User: The target is a bacterial YlxR domain-containing protein: MEPVRTCVGCRTRAPRSSLLRIVARDGALVIDEKAVLPGRGAWVHDTDRCVSTALQRRAFGRALRVATPLDTAALDARTTRESLQRNG

The starting nanobody, numbered sequentially along the chain, is: QVQLVESGGGLVQAGGSLRLSCAASGYTSSIYATGWFRQAPGKEREGVAAMILSSDIELYADSVKGRFTISRDKGKNTVYLQMDSLKPEDTATYYCAAILKNSPTYDFSHWGQGTQVTVSS

A model of the two together, with the target as the first chain:
């Protein structure tokens, strides 16, 4: 009944509702907050650890089957904003 | 090794302006983002602004949007915080900090010594 997906950060399966959906559009990663955008998606836990790991390992391009480099700015901004708020 | 040194703090009247500088030295090509934090006595440190150096993306806390501007001088490995329309509530020690490339946690791991900003009413 609950669809599951593999988090591209930690590589574990989780309920789709617990994951953030990322798509590629116009050469860039786009955060699909409502999981409604068309096309292939990559899934990641919405945690600094999982998102950062996925970025560092360039996991989104592989999961999205995109051979060219993708602009990661949206995710970079998201993780940096969260770090700014948390660091404290 | 990366070292960060802040400068530009001081005493200013409310409504005034200051520009803080964060000079980086050492392996500065390893810096992914530079941020500014502040801490007033008896309060928790809070994030103020950050810049992602590869893309010049600017991030701001809601409390400073429209008043503070982060910028940088690529040739000098220096990040600036222009603080305008200062309020007594902005009084704090201001720290610059850096996230390094390949950081596993995306945390600000390198910190300067701090510079004092005092805004008098």
């Amino acid at each position: 009944m609950e669809p599951v997906r593999t988090c591209v950060g930690c590589r574990t399966r989780a309920p789709r509702s617990s994951l953030l959906r990322i798509v590629a559009r116009d050469g860039a990663l786009v955060i699909d907050e409502k999981a409604v955008l068309p096309g292939r998606g990559a899934w990641v836990h919405d945690t600094d650890r999982c998102v950062s790991t996925a970025l560092q390992r360039r996991a989104f391009g592989r999961a999205l089957r995109v051979a060219t480099p993708l602009d990661t700015a949206a995710l970079d901004a998201r993780t940096t904003r969260e770090s700014l708020q948390r660091n404290g | 090794q990366v070292q960060l040194v802040e400068s530009g703090g001081g005493l200013v009247q409310a409504g005034g302006s200051l520009r803080l500088s964060c000079a980086a030295s050492g392996y500065t090509s390893s810096i992914y983002a530079t941020g500014w934090f502040r801490q007033a006595p008896g309060k928790e440190r809070e994030g103020v602004a950050a810049m992602i150096l590869s893309s010049d993306i600017e991030l701001y806390a809601d409390s400073v949007k429209g008043r503070f501007t982060i910028s940088r001088d690529k040739g000098k490995n220096t990040v600036y915080l222009q603080m305008d329309s200062l309020k007594p509530e902005d009084t704090a020690t201001y720290y610059c900090a850096a996230i390094l490339k390949n950081s596993p946690t995306y945390d600000f791991s390198h910190w300067g010594q701090g510079t004092q900003v005092t805004v008098s009413s």

Expert: The structures here are modeled, so read every effect on binding as a prediction rather than a measurement.

User: What does the first trial, N102->G/T105->S in the binder, do?

Expert: Predicted binding is essentially unchanged, so the starting sequence remains the working design. Both CDR3 positions only graze the target before and after: 102 lies by target Q56, and 105 by target S52 and R86.

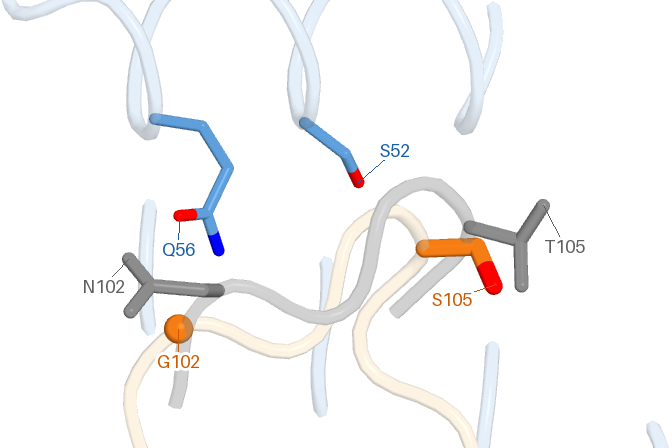
N102->G/T105->S near target S52 and Q56, with old side chains gray, new ones orange and target residues blue. Each close-up shows one of several predicted models, with close polar atoms joined by dashes; the description keeps to bonds found in a majority of the models.

User: What about Y32->W/I99->D?

Expert: This is a predicted loss. In CDR1, Y32 rests against target D76 and hydrogen-bonds to it, while I99 in CDR3 brushes target T80 and S83. The variant cannot be placed reliably on the target. The larger ring or the added negative charge could be responsible.

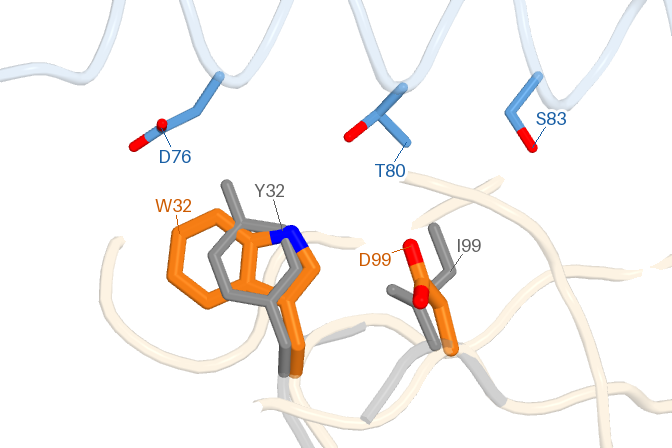
Y32->W/I99->D with target D76, T80 and S83.

User: And N102->G/D107->K?

Expert: The predicted effect is neutral, and the pair is not kept. In CDR3, D107's salt bridge to target R86 disappears, G102 gains a backbone hydrogen bond to target Q56, and F108 shifts from target L84 to G88. The salt bridge seems either dispensable or offset by the new contacts.

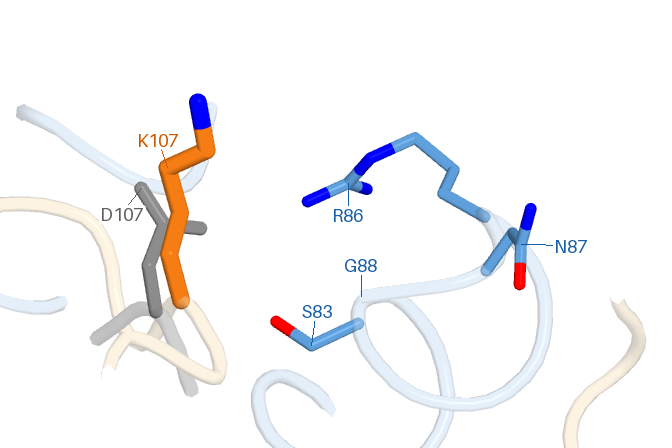
D107->K beside target S83, R86, N87 and G88.

User: How does Y32->F/S103->T fare?

Expert: It gives a predicted gain and becomes the working design. F32 still lies against target D76 but lacks the hydroxyl that bonded to it. In CDR3, position 103 loses its backbone hydrogen bond to target Q56, while binder I52 picks up contact with target A77. Improved packing may outweigh the lost bonds, but neither substitution can be credited alone.

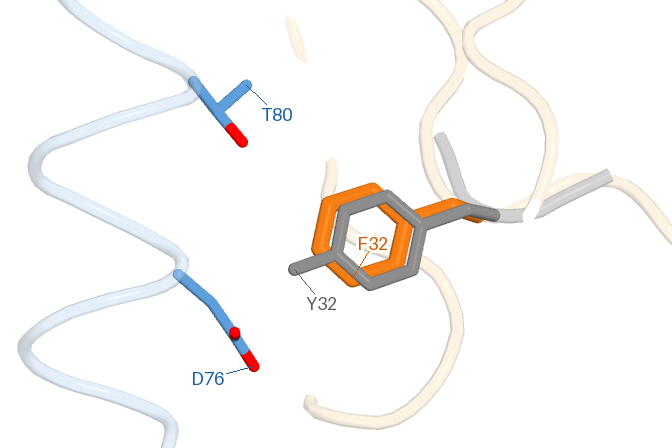
Y32->F with target D76 and T80.

User: What happens with I57->P?

Expert: Predicted binding is weaker. I57 in CDR2 sits against target A73 and A77, whereas proline makes no lasting contact. Those small nonpolar residues probably suit isoleucine's reach, and proline may also constrain the loop.

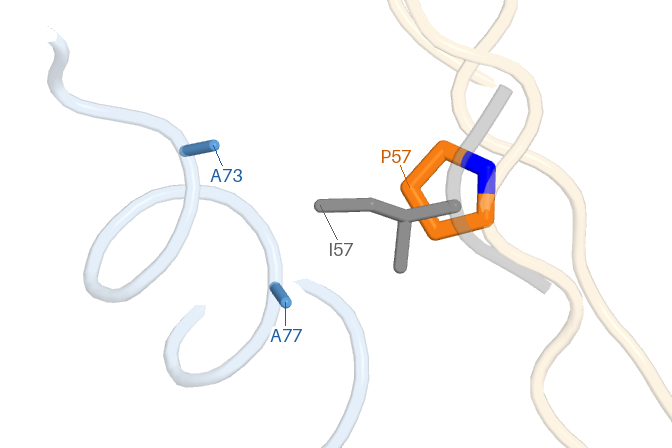
I57->P near target A73 and A77.

User: What does D107->Q/F108->Q do?

Expert: It is predicted to diminish binding. Q107 loses the salt bridge to target R86. At 108, ring packing against target S83 and L84 gives way to hydrogen bonds with the backbone of S83 and R86. Binder R45 also loses its bond to the target N87 backbone. The new polar contacts apparently do not repay these losses.

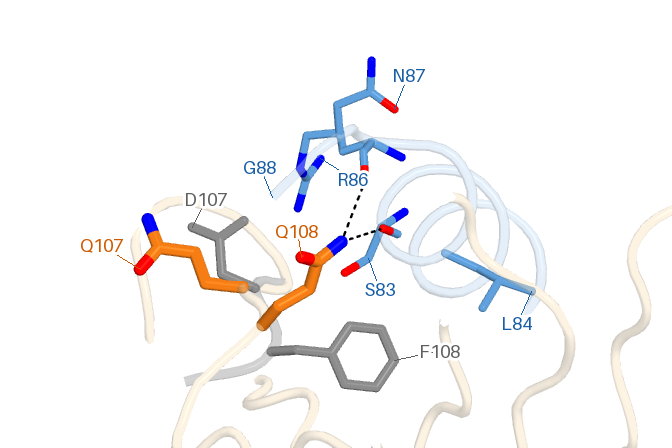
D107->Q/F108->Q with target S83, L84, R86, N87 and G88.

User: And T103->E/F108->I?

Expert: The predicted effect is negative. Position 103 still only skims target Q56. I108 contacts target N87 instead of S83 and L84, and binder T105 adds a backbone hydrogen bond to target R86. The cost could come from the shifted packing, the new charge or both.

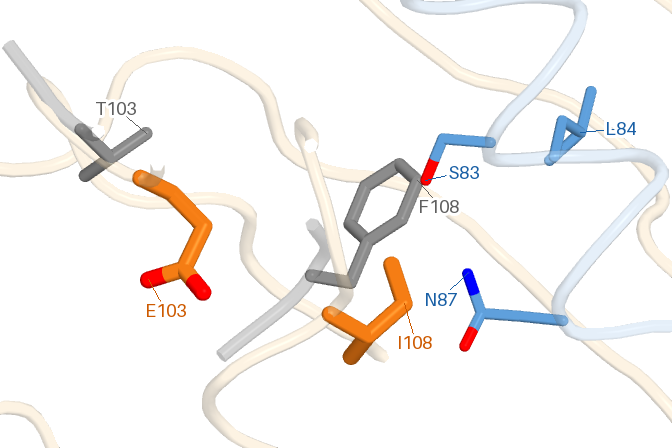
T103->E/F108->I with target S83, L84 and N87.

User: How about I52->V/I57->T?

Expert: Predicted binding holds level, and the working design stays as it is. In CDR2, V52 keeps contact with target D76 and T80 but not A77. T57 leaves target A73 and only brushes A77. This patch seems to tolerate modest trimming.

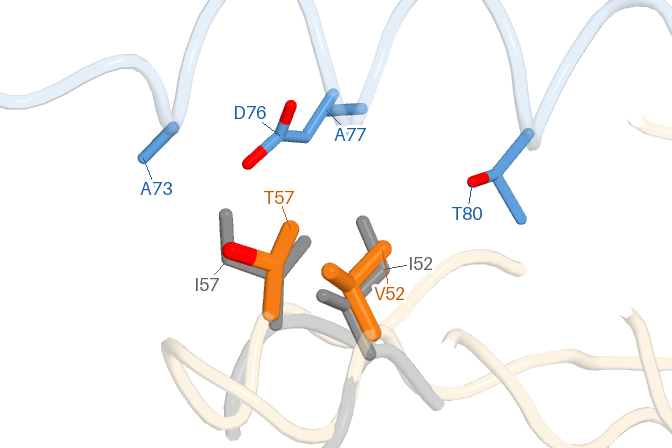
I52->V/I57->T beside target A73, D76, A77 and T80.

User: What comes of I52->N/N102->R?

Expert: The result is a predicted loss. N52 stays against target D76 and hydrogen-bonds to T80, but loses A77. R102 remains marginal at target Q56, and binder T105 gains a backbone bond to target R86. Burying a polar amide at 52 may be costly, although the arginine could also contribute.

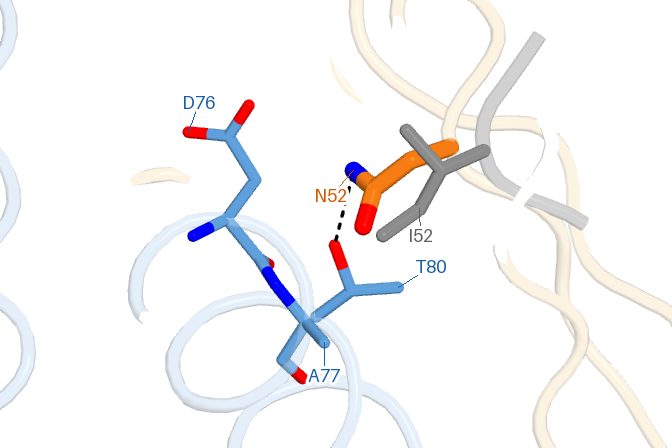
I52->N with target D76, A77 and T80.

User: What about I52->F/Y106->G?

Expert: Predicted binding is much weaker. I52 nestles against target D76, A77 and T80. In CDR3, Y106 lies against target S52 and T79, hydrogen-bonds to D76 and bonds through its backbone to S83. The variant has no dependable modeled placement, so crowding at 52 and a cavity at 106 are only plausible explanations.

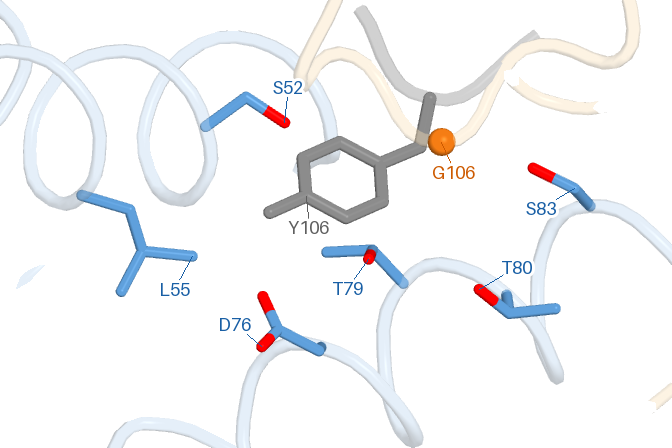
Y106->G among target S52, L55, D76, T79, T80 and S83.

User: And Y106->R?

Expert: This brings a large predicted gain and is carried into the working design. Arginine replaces tyrosine's hydrogen bond to target D76 with a salt bridge, and both touches and hydrogen-bonds to target T79. Its backbone bonds to target D48 and R86 as well as S83, and binder T105 gains contact with target R49. A long side chain with a positive tip appears well matched to this site, running along the threonine and pairing with the aspartate.

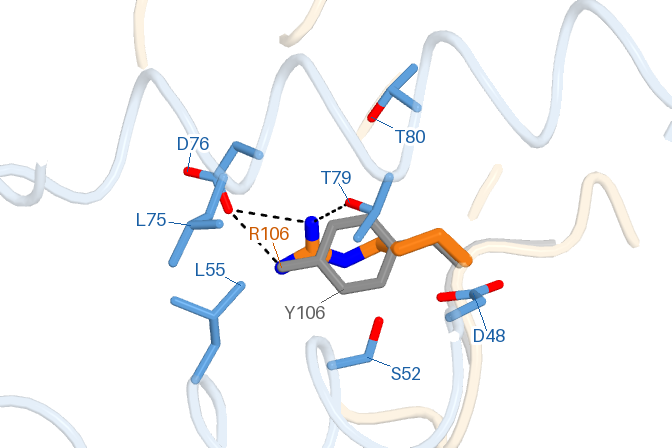
Y106->R among target D48, S52, L55, L75, D76, T79 and T80.

User: What does F108->V do?

Expert: There is no appreciable predicted change, so F108 stays. Valine gives up packing with target S83 and L84 but keeps G88, adding a backbone-to-backbone bond there. New backbone bonds link binder G47, N102 and P104 to target L84, Q56 and T53, respectively, while R106 loses its bond to target R86. These adjustments may compensate for the missing ring.

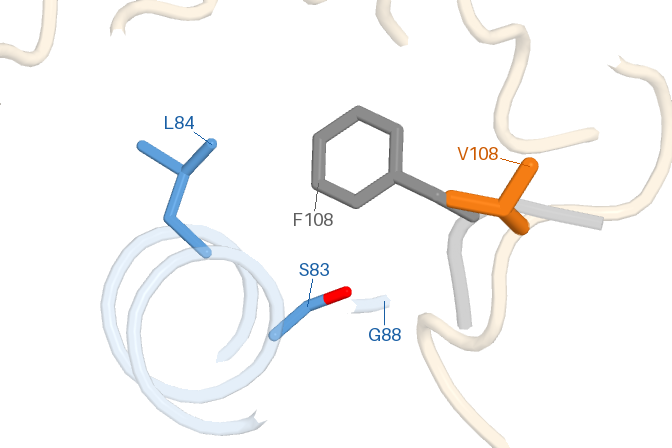
F108->V near target S83, L84 and G88.

User: How does N102->G fare alone?

Expert: Predicted binding is about the same, and it is not adopted. Glycine forms a backbone hydrogen bond to target Q56, which asparagine only grazes. The asparagine side chain therefore seems unnecessary.

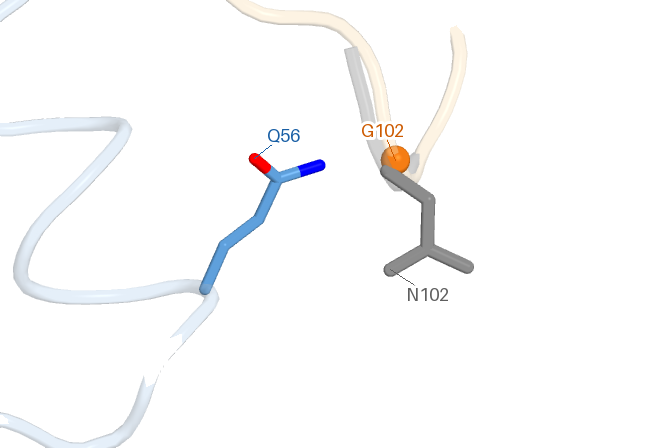
N102->G beside target Q56.

User: What happens with I52->Y?

Expert: It is predicted to diminish binding sharply. Isoleucine fits against target D76 and T80, while the tyrosine variant yields no trustworthy bound arrangement. Since valine is tolerated and phenylalanine is part of another large loss, the space beside this helix is probably too tight for a ring.

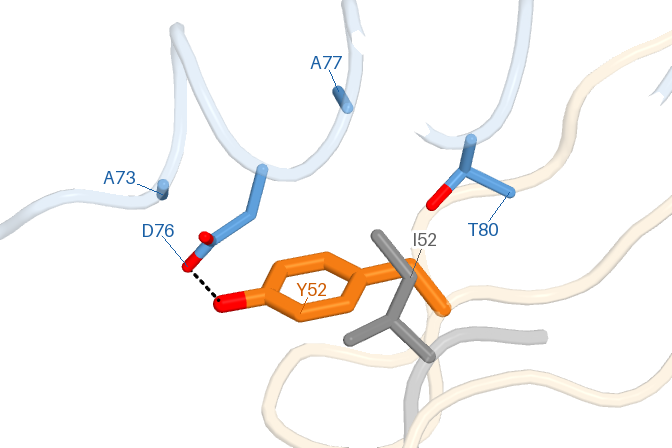
I52->Y with target A73, D76, A77 and T80.

User: And N102->T?

Expert: Here the predicted effect is negative. The faint contact with target Q56 goes, and binder R106 loses its hydrogen bond to target T79. Because glycine is tolerated, threonine's branching near the backbone may be the problem, nudging the loop that holds R106.

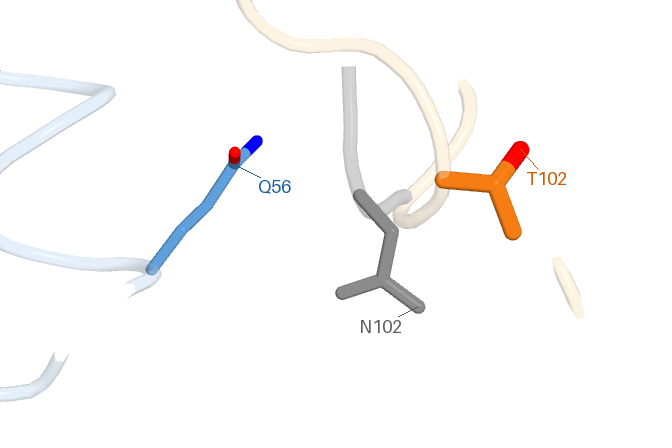
N102->T beside target Q56.

User: How about P104->I?

Expert: Binding is predicted to be weaker. In CDR3, P104 lightly touches target D48, R49, S52, T53 and Q56. Isoleucine makes a backbone-to-backbone bond with target T53, but binder R106 loses its backbone bond to target R86. Proline's rigidity may help position the loop.

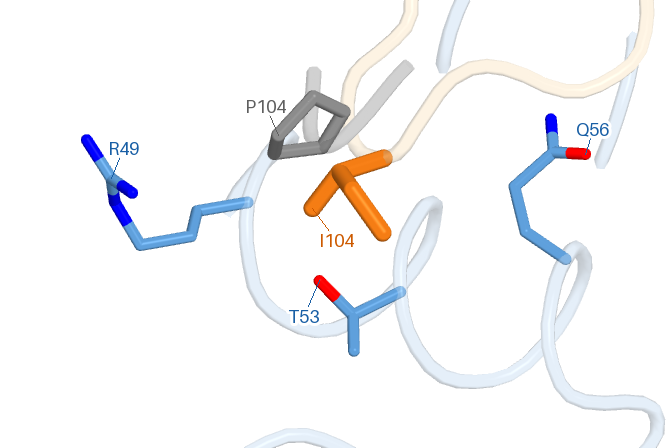
P104->I near target R49, T53 and Q56.

User: What does R106->F do?

Expert: It causes a large predicted loss, so R106 stays. Phenylalanine settles against target S52, L55 and T79 and keeps the backbone bond to S83. It forfeits the salt bridge to target D76 and the hydrogen bonds to T79, D48 and R86, while binder T105 loses contact with target D48. As with tyrosine, aromatic packing seems a poor replacement for arginine's charged and polar contacts.

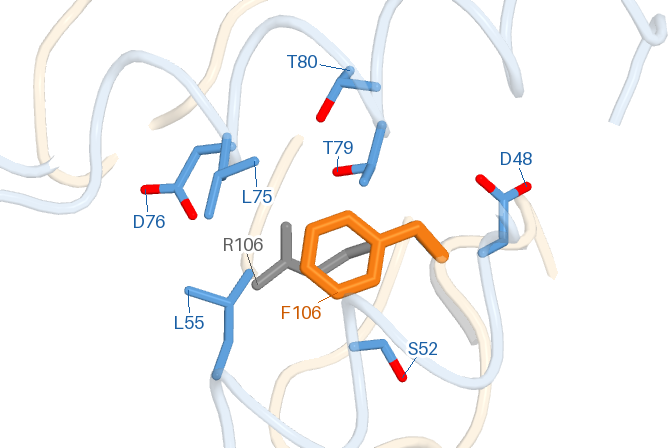
R106->F among target D48, S52, L55, L75, D76, T79 and T80.

User: Which design is best overall, and what does this target want from a binder?

Expert: The best carries Y32->F/S103->T/Y106->R, with predicted binding much stronger than at the start: QVQLVESGGGLVQAGGSLRLSCAASGYTSSIFATGWFRQAPGKEREGVAAMILSSDIELYADSVKGRFTISRDKGKNTVYLQMDSLKPEDTATYYCAAILKNTPTRDFSHWGQGTQVTVSS

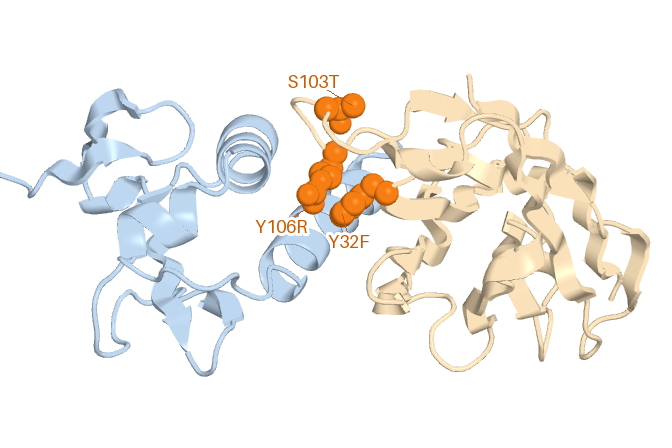
The final complex, with the target pale blue, the binder pale orange and side chains that differ from the start as orange spheres.

Above all, the predictions favor arginine at binder 106, pairing with target D76 and bonding to T79. Along the same target helix, they favor a compact aliphatic residue at binder 52, isoleucine or valine, with isoleucine or threonine at 57. F32 also meets target D76, though its benefit is seen only together with T103.

Toward the target's C-terminus, binder F108 and framework F37 and A50 provide nonpolar contact around target L84, and binder L59 covers target T80 and R81. Valine also serves at 108 alongside R106, while the framework positions are untested. Binder D107's salt bridge appears less important than R106's.

The predictions argue against rings at binder 52, aromatics in place of R106, proline at 57, threonine at 102 and isoleucine at 104. Polar amides at 52 and 108 look doubtful too, though each appears only in a paired trial. An added hydrogen bond does not by itself bring a predicted gain.